The binder, a nanobody, covered a largely helical face of the head-tail connector protein from Tissierellales, along with an adjoining loop. CDR1 lay against one helix, CDR2 met the loop, and CDR3 stretched across a mostly hydrophobic patch between helices.

Target sequence: MINLQETKEWLRVDYDEDDTQIQLLIDTAETYLRDSIDDFDIKLVNDKFKNKAKLVMLVLVTNWYDNREFTELNVDEKVRYTINSLIQQMKHGYYGDINE

Starting nanobody: EVQLLESGGGLVQPGGSLRLSCAASGRIFPLLVLAWFRQAPGKERELVSEIDRKGETKYADSVKGRFTISRDNSKNTLYLQMNSLKPEDTAVYYCNARLVVVGPRLDYWGQGTLVTVSS

Backbone model:
């Protein structure tokens, strides 16, 4: 859904030493969304849904990567609110008749 | 998807020992905060022990010194070594995994394994 290269660009990482770690975080973000949102893979064919999912994944990976040395996540309340809102939209929004 | 399966429960006499295991599926196990919870008949589910991504542990006061939580990330397995068991330890024990995340909390639960401590 998001690939390693575009994620590294988002993170502003221009070296390869963290590639395995960053890929694990990408996989984790995808698993989180798939487990949080019913019909995730079906909805993913819709471009609006896909774009929201990509943005959420990039934010999740960024937060984990920035906090990789800590057991707790340090996050602005506005970021948490925005992510919660996007996930609610992904759960309950209309994404067309993708099961036709 | 993370799926959790507990094993190692059974009947044991007071003072005895059991080791519980929780096998997890998926690639994200090293990123999870893992825990054991238990629920005795007629009681609310309670935290027994927790181990974070760095291996730091917490224990309920009622089990400190008797129970040891551990994790093996290479085997995707969570353990609980239970020593000096007492009748009040009788409960269904549940494996829990939690992803620490900026979004809505996501917990994974096993189906539980019964531990009975009785003479």
């Amino acid at each position: 859904m998001i690939n390693l290269q575009e994620t590294k660009e988002w993170l502003r990482v221009d070296y390869d030493e963290d590639d395995t770690q960053i890929q694990l975080l990408i996989d984790t973000a995808e698993t989180y969304l798939r487990d949080s949102i019913d019909d995730f893979d079906i909805k993913l064919v819709n471009d609006k849904f896909k774009n929201k999912a990509k943005l959420v994944m990039l934010v999740l990976v960024t937060n984990w990567y920035d906090n990789r040395e800590f057991t707790e996540l340090n996050v602005d309340e506005k970021v948490r609110y925005t992510i919660n809102s996007l996930i609610q939209q992904m759960k309950h929004g209309y994404y067309g008749d993708i099961n036709e | 998807e993370v799926q959790l399966l507990e094993s190692g429960g059974g009947l044991v006499q007071p003072g005895g020992s059991l080791r519980l295991s929780c096998a997890a599926s998926g690639r994200i196990f090293p990123l999870l905060v893992l825990a054991w919870f238990r629920q005795a008949p007629g009681k609310e589910r309670e935290l027994v022990s927790e181990i974070d991504r760095k291996g730091e542990t917490k224990y309920a006061d009622s089990v400190k010194g008797r129970f040891t939580i551990s994790r093996d990330n290479s085997k995707n397995t969570l353990y609980l070594q239970m020593n000096s068991l007492k009748p009040e330890d009788t409960a269904v024990y549940y494996c829990n995994a939690r992803l620490v995340v900026v979004g809505p909390r996501l917990d994974y639960w096993g189906q539980g394994t019964l531990v009975t401590v009785s003479s």

All structures and binding changes here were computed, and none was measured at the bench. Residues are numbered sequentially along each chain, not by an antibody scheme.

## Step 1: V101E

Val101 in CDR3 sat against the target's Tyr32, Leu60 and Trp64. In the V101E variant, predicted recognition of the target was far poorer. No reliable pose emerged, probably because a carboxylate is costly to bury among hydrophobic side chains. The starting design remained the current lead.

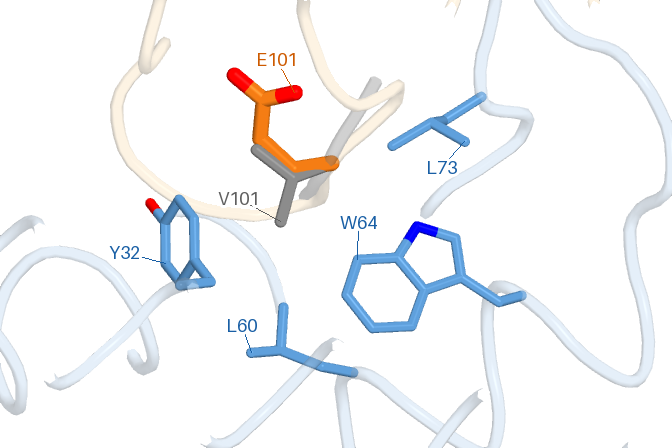
V101E near target Tyr32, Leu60 and Trp64, with the old side chain gray, the new one orange and target residues blue. The close-ups each come from a single predicted structure, whose polar contacts are dashed; the text goes by what most predictions agree on, which may be fewer bonds.

## Step 2: E56Y

Glu56 in CDR2 had no consistent contact with the target. E56Y appeared neutral for predicted binding and was not kept. The ring reached target Thr71, and binder Arg53 gained a hydrogen bond to the target's Asn67 backbone, but these peripheral additions seemed to matter little.

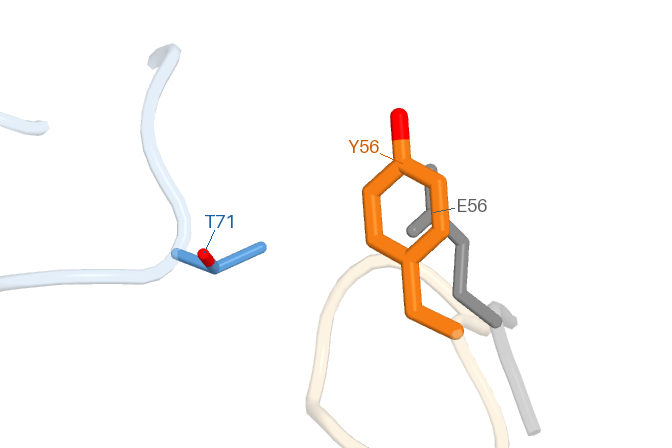
E56Y beside target Thr71.

## Step 3: Y108N

Tyr108 in CDR3 lay against target Asp35 and hydrogen-bonded to it. With Y108N, the binder was predicted to bind much less tightly, and its placement became uncertain. Asparagine can also donate a hydrogen bond, but presumably lacked the ring's reach and surface. Tyrosine stayed.

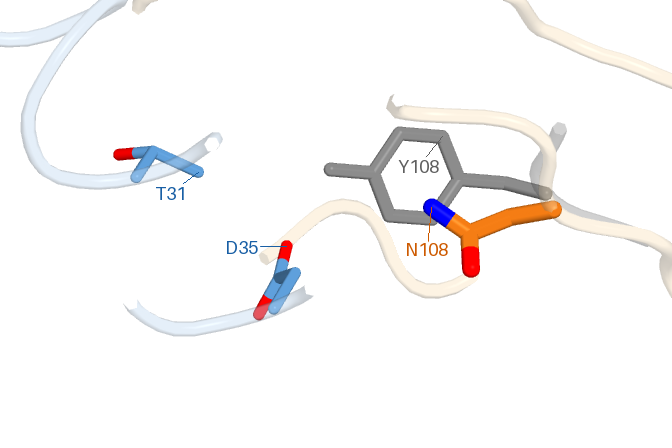
Y108N, laid onto the earlier pose, with target Thr31 and Asp35.

## Step 4: L99Y

Leu99 in CDR3 touched the target's Thr28, Tyr32 and Trp64. In the L99Y variant, modelled recognition was better, making it the current lead. Tyrosine gave up Trp64 but kept the other contacts and hydrogen-bonded to the Tyr32 backbone. Elsewhere, binder Ile28 gained target Thr31, while binder Val101 lost target Leu60. A broad ring with a polar tip probably suited this partly polar stretch of helix.

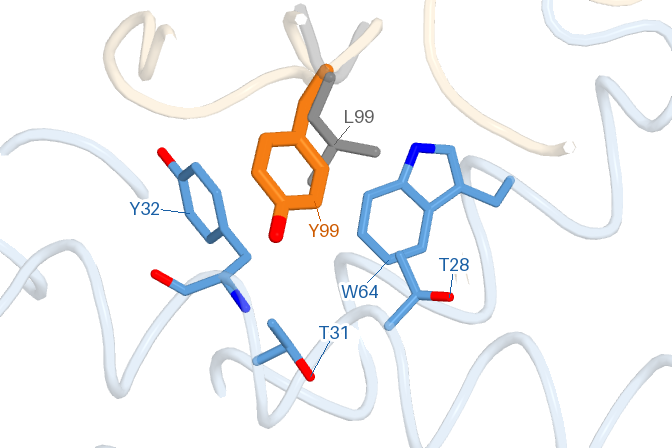
L99Y among target Thr28, Thr31, Tyr32 and Trp64.

## Step 5: V102I

Val102 in CDR3 contacted the target's Asn63, Val75 and Ile83, and its backbone hydrogen-bonded to target Arg80. V102I appeared to boost predicted binding and joined the current lead. Isoleucine lost the Arg80 bond but added target Leu60 and Leu73, and binder Arg53 reached the target's Asn67 backbone. The extra carbon likely filled spare hydrophobic space while preserving valine's branching.

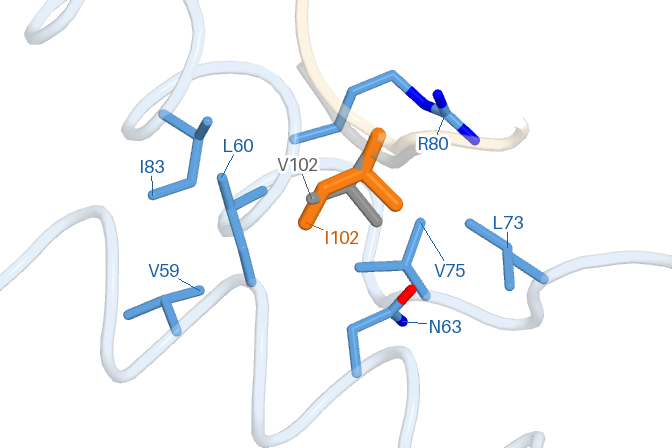
V102I surrounded by target Leu60, Asn63, Leu73, Val75, Arg80 and Ile83.

## Step 6: G103Y

Gly103 in CDR3 only grazed the target's Tyr32, Ile83, Asn84 and Ile87. With G103Y, the binder was expected to bind far less tightly, so glycine stayed. The ring met target Arg80 and neighbouring contacts rearranged, with binder Val100 losing target Leu73 and binder Val101 losing target Tyr32. Glycine's sparse contacts probably reflected a close approach with little room for a side chain.

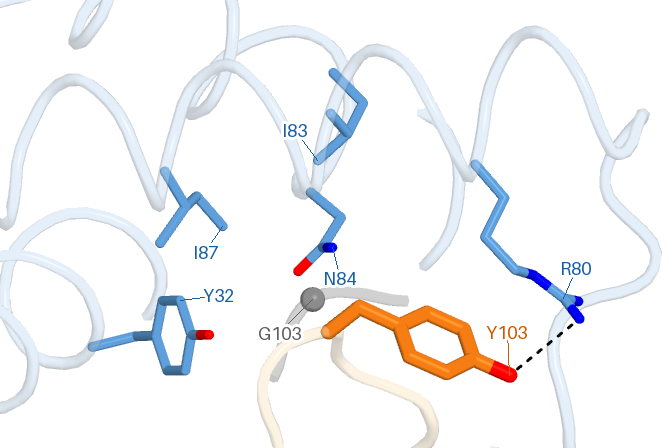
G103Y with target Tyr32, Arg80, Ile83, Asn84 and Ile87.

## Step 7: Y108R

This substitution again replaced the CDR3 tyrosine that rested on and hydrogen-bonded to target Asp35. In the Y108R variant, computed recognition was much poorer, and it was dropped. Arginine formed a salt bridge with Asp35, and binder Val2 and Tyr99 also bonded to that aspartate, but binder Ile102 lost target Ile83 and binder Leu31 lost target Leu25. Taken with the asparagine result, this suggested that the ring mattered more than polar pairing alone.

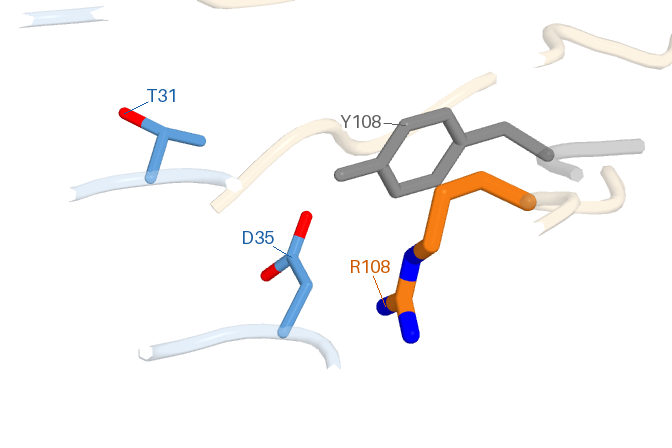
Y108R beside target Thr31 and Asp35.

## Step 8: I28V

Ile28 in CDR1 rested on the target's Thr28 and Thr31. I28V appeared to leave predicted binding about the same, and the current lead was unchanged. Valine held only Thr28, suggesting that the Thr31 contact was dispensable.

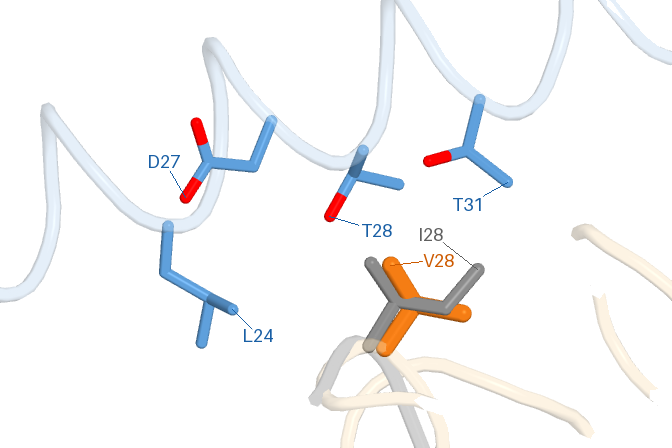
I28V facing target Leu24, Asp27, Thr28 and Thr31.

## Step 9: P104L

Pro104 in CDR3 touched target Ile87, and its backbone hydrogen-bonded to target Tyr32. With P104L, the binder was predicted to bind far more weakly, and the model could not place it with confidence. Leucine is hydrophobic too, so the likelier loss was proline's compact shape or its restraint on the loop. Proline stayed.

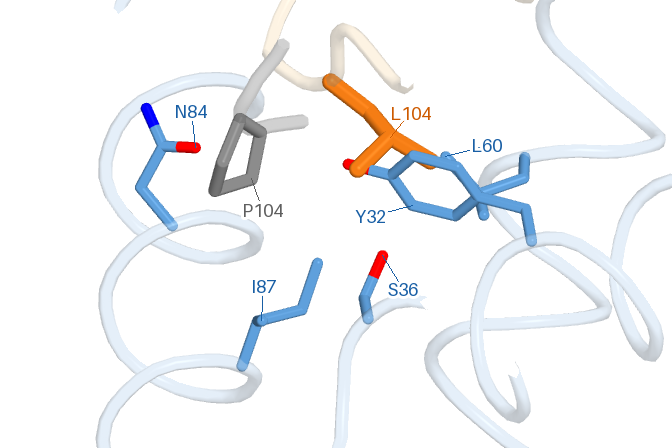
P104L, laid onto the earlier pose, with target Tyr32, Ser36, Asn84 and Ile87.

## Step 10: Y99V

Tyr99 in CDR3 lay across the target's Thr28 and Tyr32. In the Y99V variant, predicted recognition was poorer, and tyrosine was retained. Valine touched only Tyr32, though binder Glu1 picked up target Asp35. Both leucine and tyrosine had reached Thr28, so valine was probably too short.

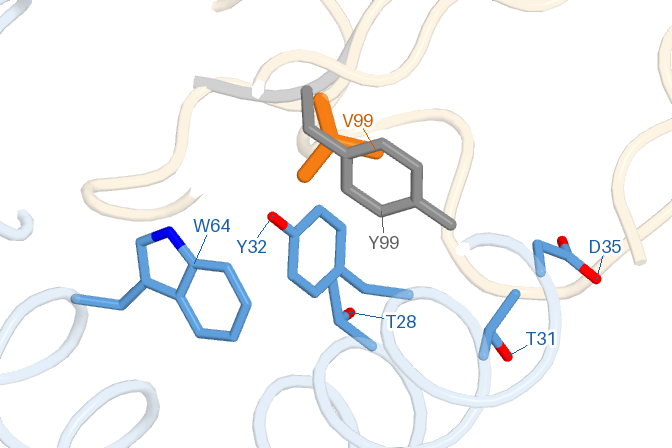
Y99V near target Thr28, Thr31, Tyr32, Asp35 and Trp64.

## Step 11: V101M

In the current lead, Val101 of CDR3 contacted the target's Tyr32 and Trp64. V101M appeared to compromise modelled binding severely and was discarded. Methionine kept both and added target Leu60, while binder Ile102 traded its contact with target Ile83 for a backbone bond to target Arg80. Since glutamate had also fared badly, the site seemed to require a short, branched side chain as well as a nonpolar one.

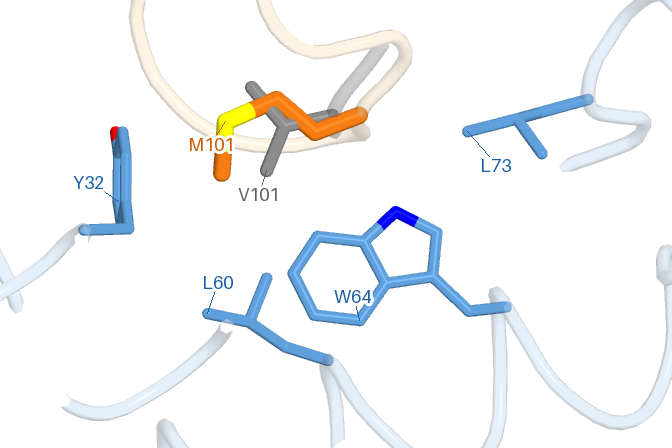
V101M among target Tyr32, Leu60, Trp64 and Leu73.

## Step 12: I28Y

Ile28 in CDR1 still touched the target's Thr28 and Thr31. With I28Y, the binder was expected to bind less tightly, so isoleucine stayed. Tyrosine added target Leu24 and Asp27 and hydrogen-bonded to Thr31. Those gains did not explain the decline, although valine's earlier tolerance hinted at a preference for modest size.

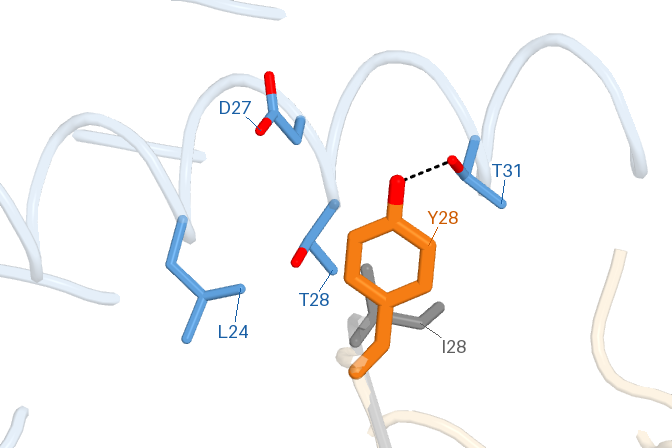
I28Y against target Leu24, Asp27, Thr28 and Thr31.

## Step 13: G103D

Gly103 in CDR3 lightly brushed the target's Tyr32, Ile83, Asn84 and Ile87. In the G103D variant, computed recognition was far poorer, with no dependable pose, and the current lead stood. Two very different side chains had now proved costly here, pointing to limited space or a backbone conformation that favored glycine.

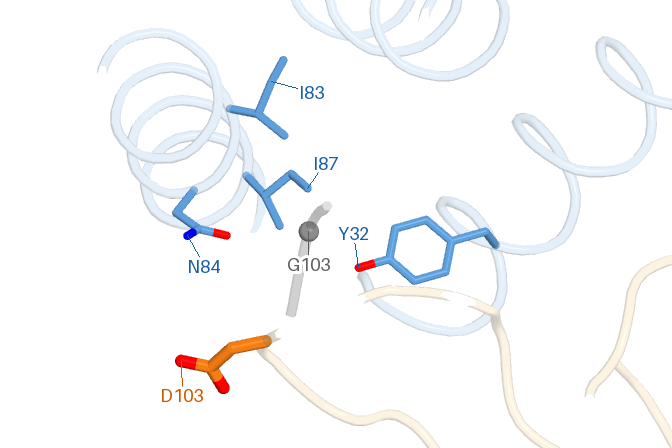
G103D, laid onto the earlier pose, with target Tyr32, Ile83, Asn84 and Ile87.

## Step 14: L31Q

Leu31 in CDR1 met the target's Leu24, Leu25 and Thr28. L31Q appeared to strengthen predicted binding and was carried into the current lead. Glutamine kept Leu24 and Thr28 but released Leu25. In CDR2, Lys54 gained a hydrogen bond to the target's Glu69 backbone, while Arg53 lost its bond to target Asn67. The contacts gave no clear explanation; perhaps an amide suited a partly exposed edge.

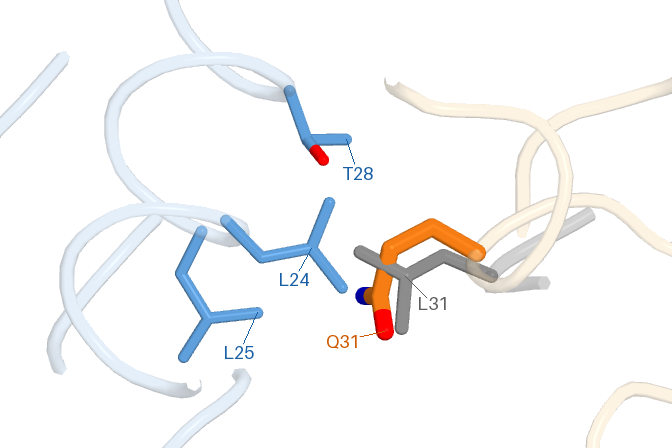
L31Q beside target Leu24, Leu25 and Thr28.

## Step 15: R53S

Arg53 in CDR2 hydrogen-bonded to the target backbone at Phe70 and Thr71. With R53S, the binder was predicted to bind about as tightly, and the substitution was not adopted. Serine made no lasting contact, but binder Lys54 gained bonds to the target backbone at Arg68 and Phe70, possibly compensating.

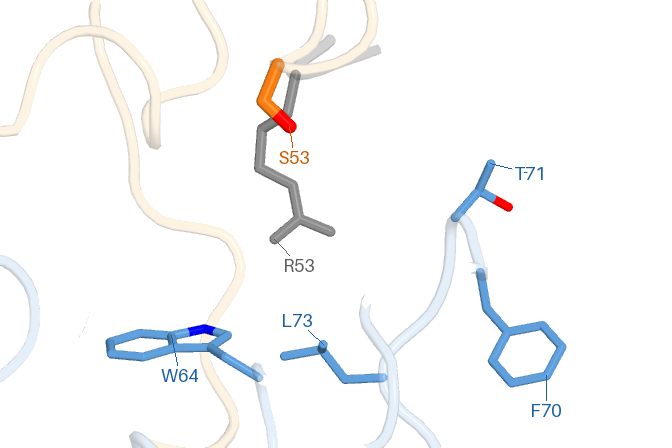
R53S near target Trp64, Phe70, Thr71 and Leu73.

## Step 16: P30V

Pro30 in CDR1 had no persistent partner on the target. In the P30V variant, modelled recognition was intact but no better, so proline stayed. Valine reached target Leu24, a contact apparently too marginal to count.

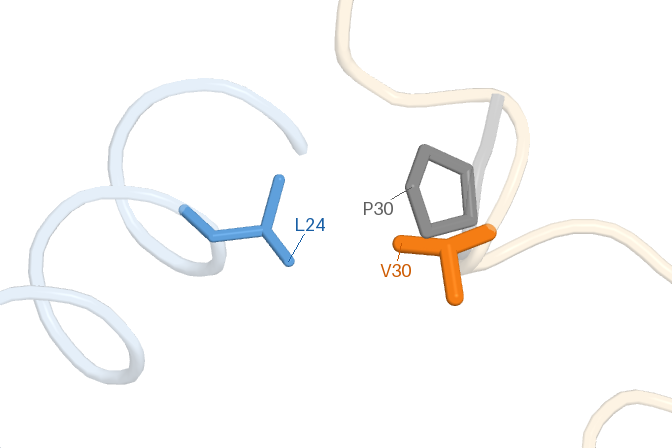
P30V next to target Leu24.

## Step 17: P104T

Pro104 in CDR3 retained its contact with target Ile87 and its backbone bond to target Tyr32. P104T appeared to weaken predicted binding sharply, left the pose unresolved and was set aside. Threonine is close to proline in size, so bulk alone seemed an unlikely explanation at this position.

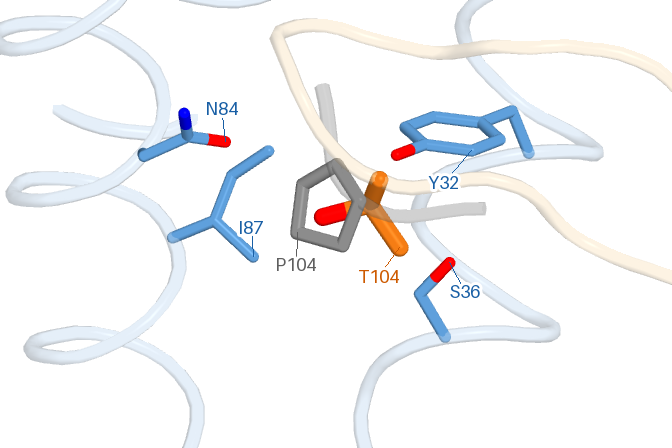
P104T, laid onto the earlier pose, with target Tyr32, Ser36, Asn84 and Ile87.

## Step 18: P104Y

Here tyrosine replaced the same CDR3 proline, between the target's Tyr32 and Ile87. With P104Y, the binder was expected to bind far less tightly, again without a trustworthy pose, and proline was kept. Aliphatic, polar and aromatic replacements had behaved alike, suggesting that proline's ring held the loop in its binding shape.

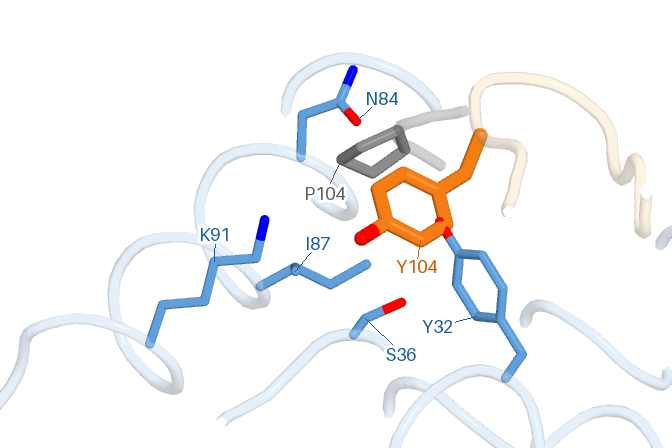
P104Y, laid onto the earlier pose, with target Tyr32, Ser36, Asn84, Ile87 and Lys91.

## Step 19: D52E

Asp52 in CDR2 just skimmed target Thr71. In the D52E variant, predicted recognition was essentially unchanged, as was the current lead. The longer side chain settled against Thr71, and binder Lys54 bonded to the target's Arg68 backbone, but extra contacts with this loop again seemed to add little.

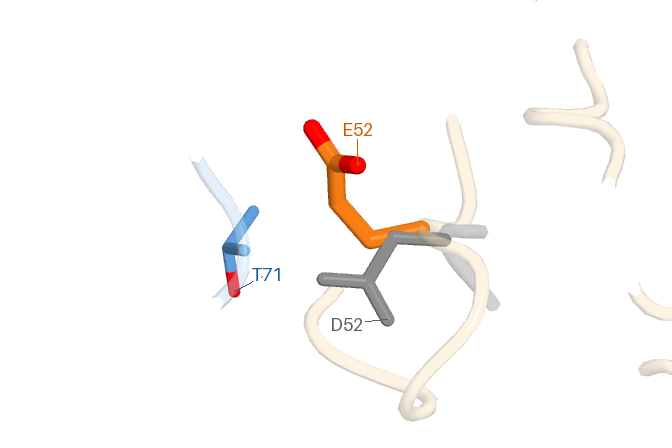
D52E beside target Thr71.

## What the target wants

The best design overall carried L31Q+L99Y+V102I. Its modelled interface was confident, and its predicted binding was far better than that of the starting nanobody.

Final nanobody: EVQLLESGGGLVQPGGSLRLSCAASGRIFPQLVLAWFRQAPGKERELVSEIDRKGETKYADSVKGRFTISRDNSKNTLYLQMNSLKPEDTAVYYCNARYVVIGPRLDYWGQGTLVTVSS

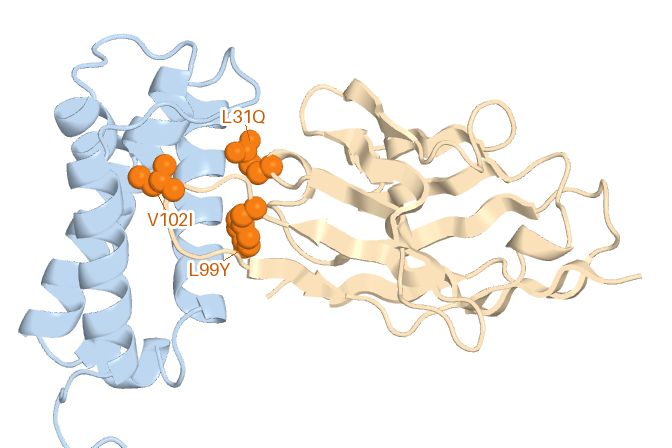
The final complex, with the target pale blue, the binder pale orange and side chains that differ from the start as orange spheres.

The predictions favored an interface carried by CDR3. They preferred Tyr99 across the target's Thr28 and Tyr32, compact Val101 against its Tyr32, Leu60 and Trp64, and Ile102 in the hydrophobic space bounded by its Leu60, Leu73, Val75 and Ile83. Binder Gly103 and Pro104 appeared to set the loop's fit, and Tyr108 offered target Asp35 both a ring and a hydroxyl.

In CDR1, the predictions favored glutamine over leucine at position 31 and a modest aliphatic residue at 28. Binder positions 30, 52, 53 and 56 tolerated the substitutions tried, without benefit.

The predictions argued against a long or charged side chain at binder position 101, a short one at 99, an aromatic at 28, and replacing Gly103, Pro104 or Tyr108. Added contacts, even a salt bridge, were a poor guide on their own, and fit within the central patch appeared to matter more.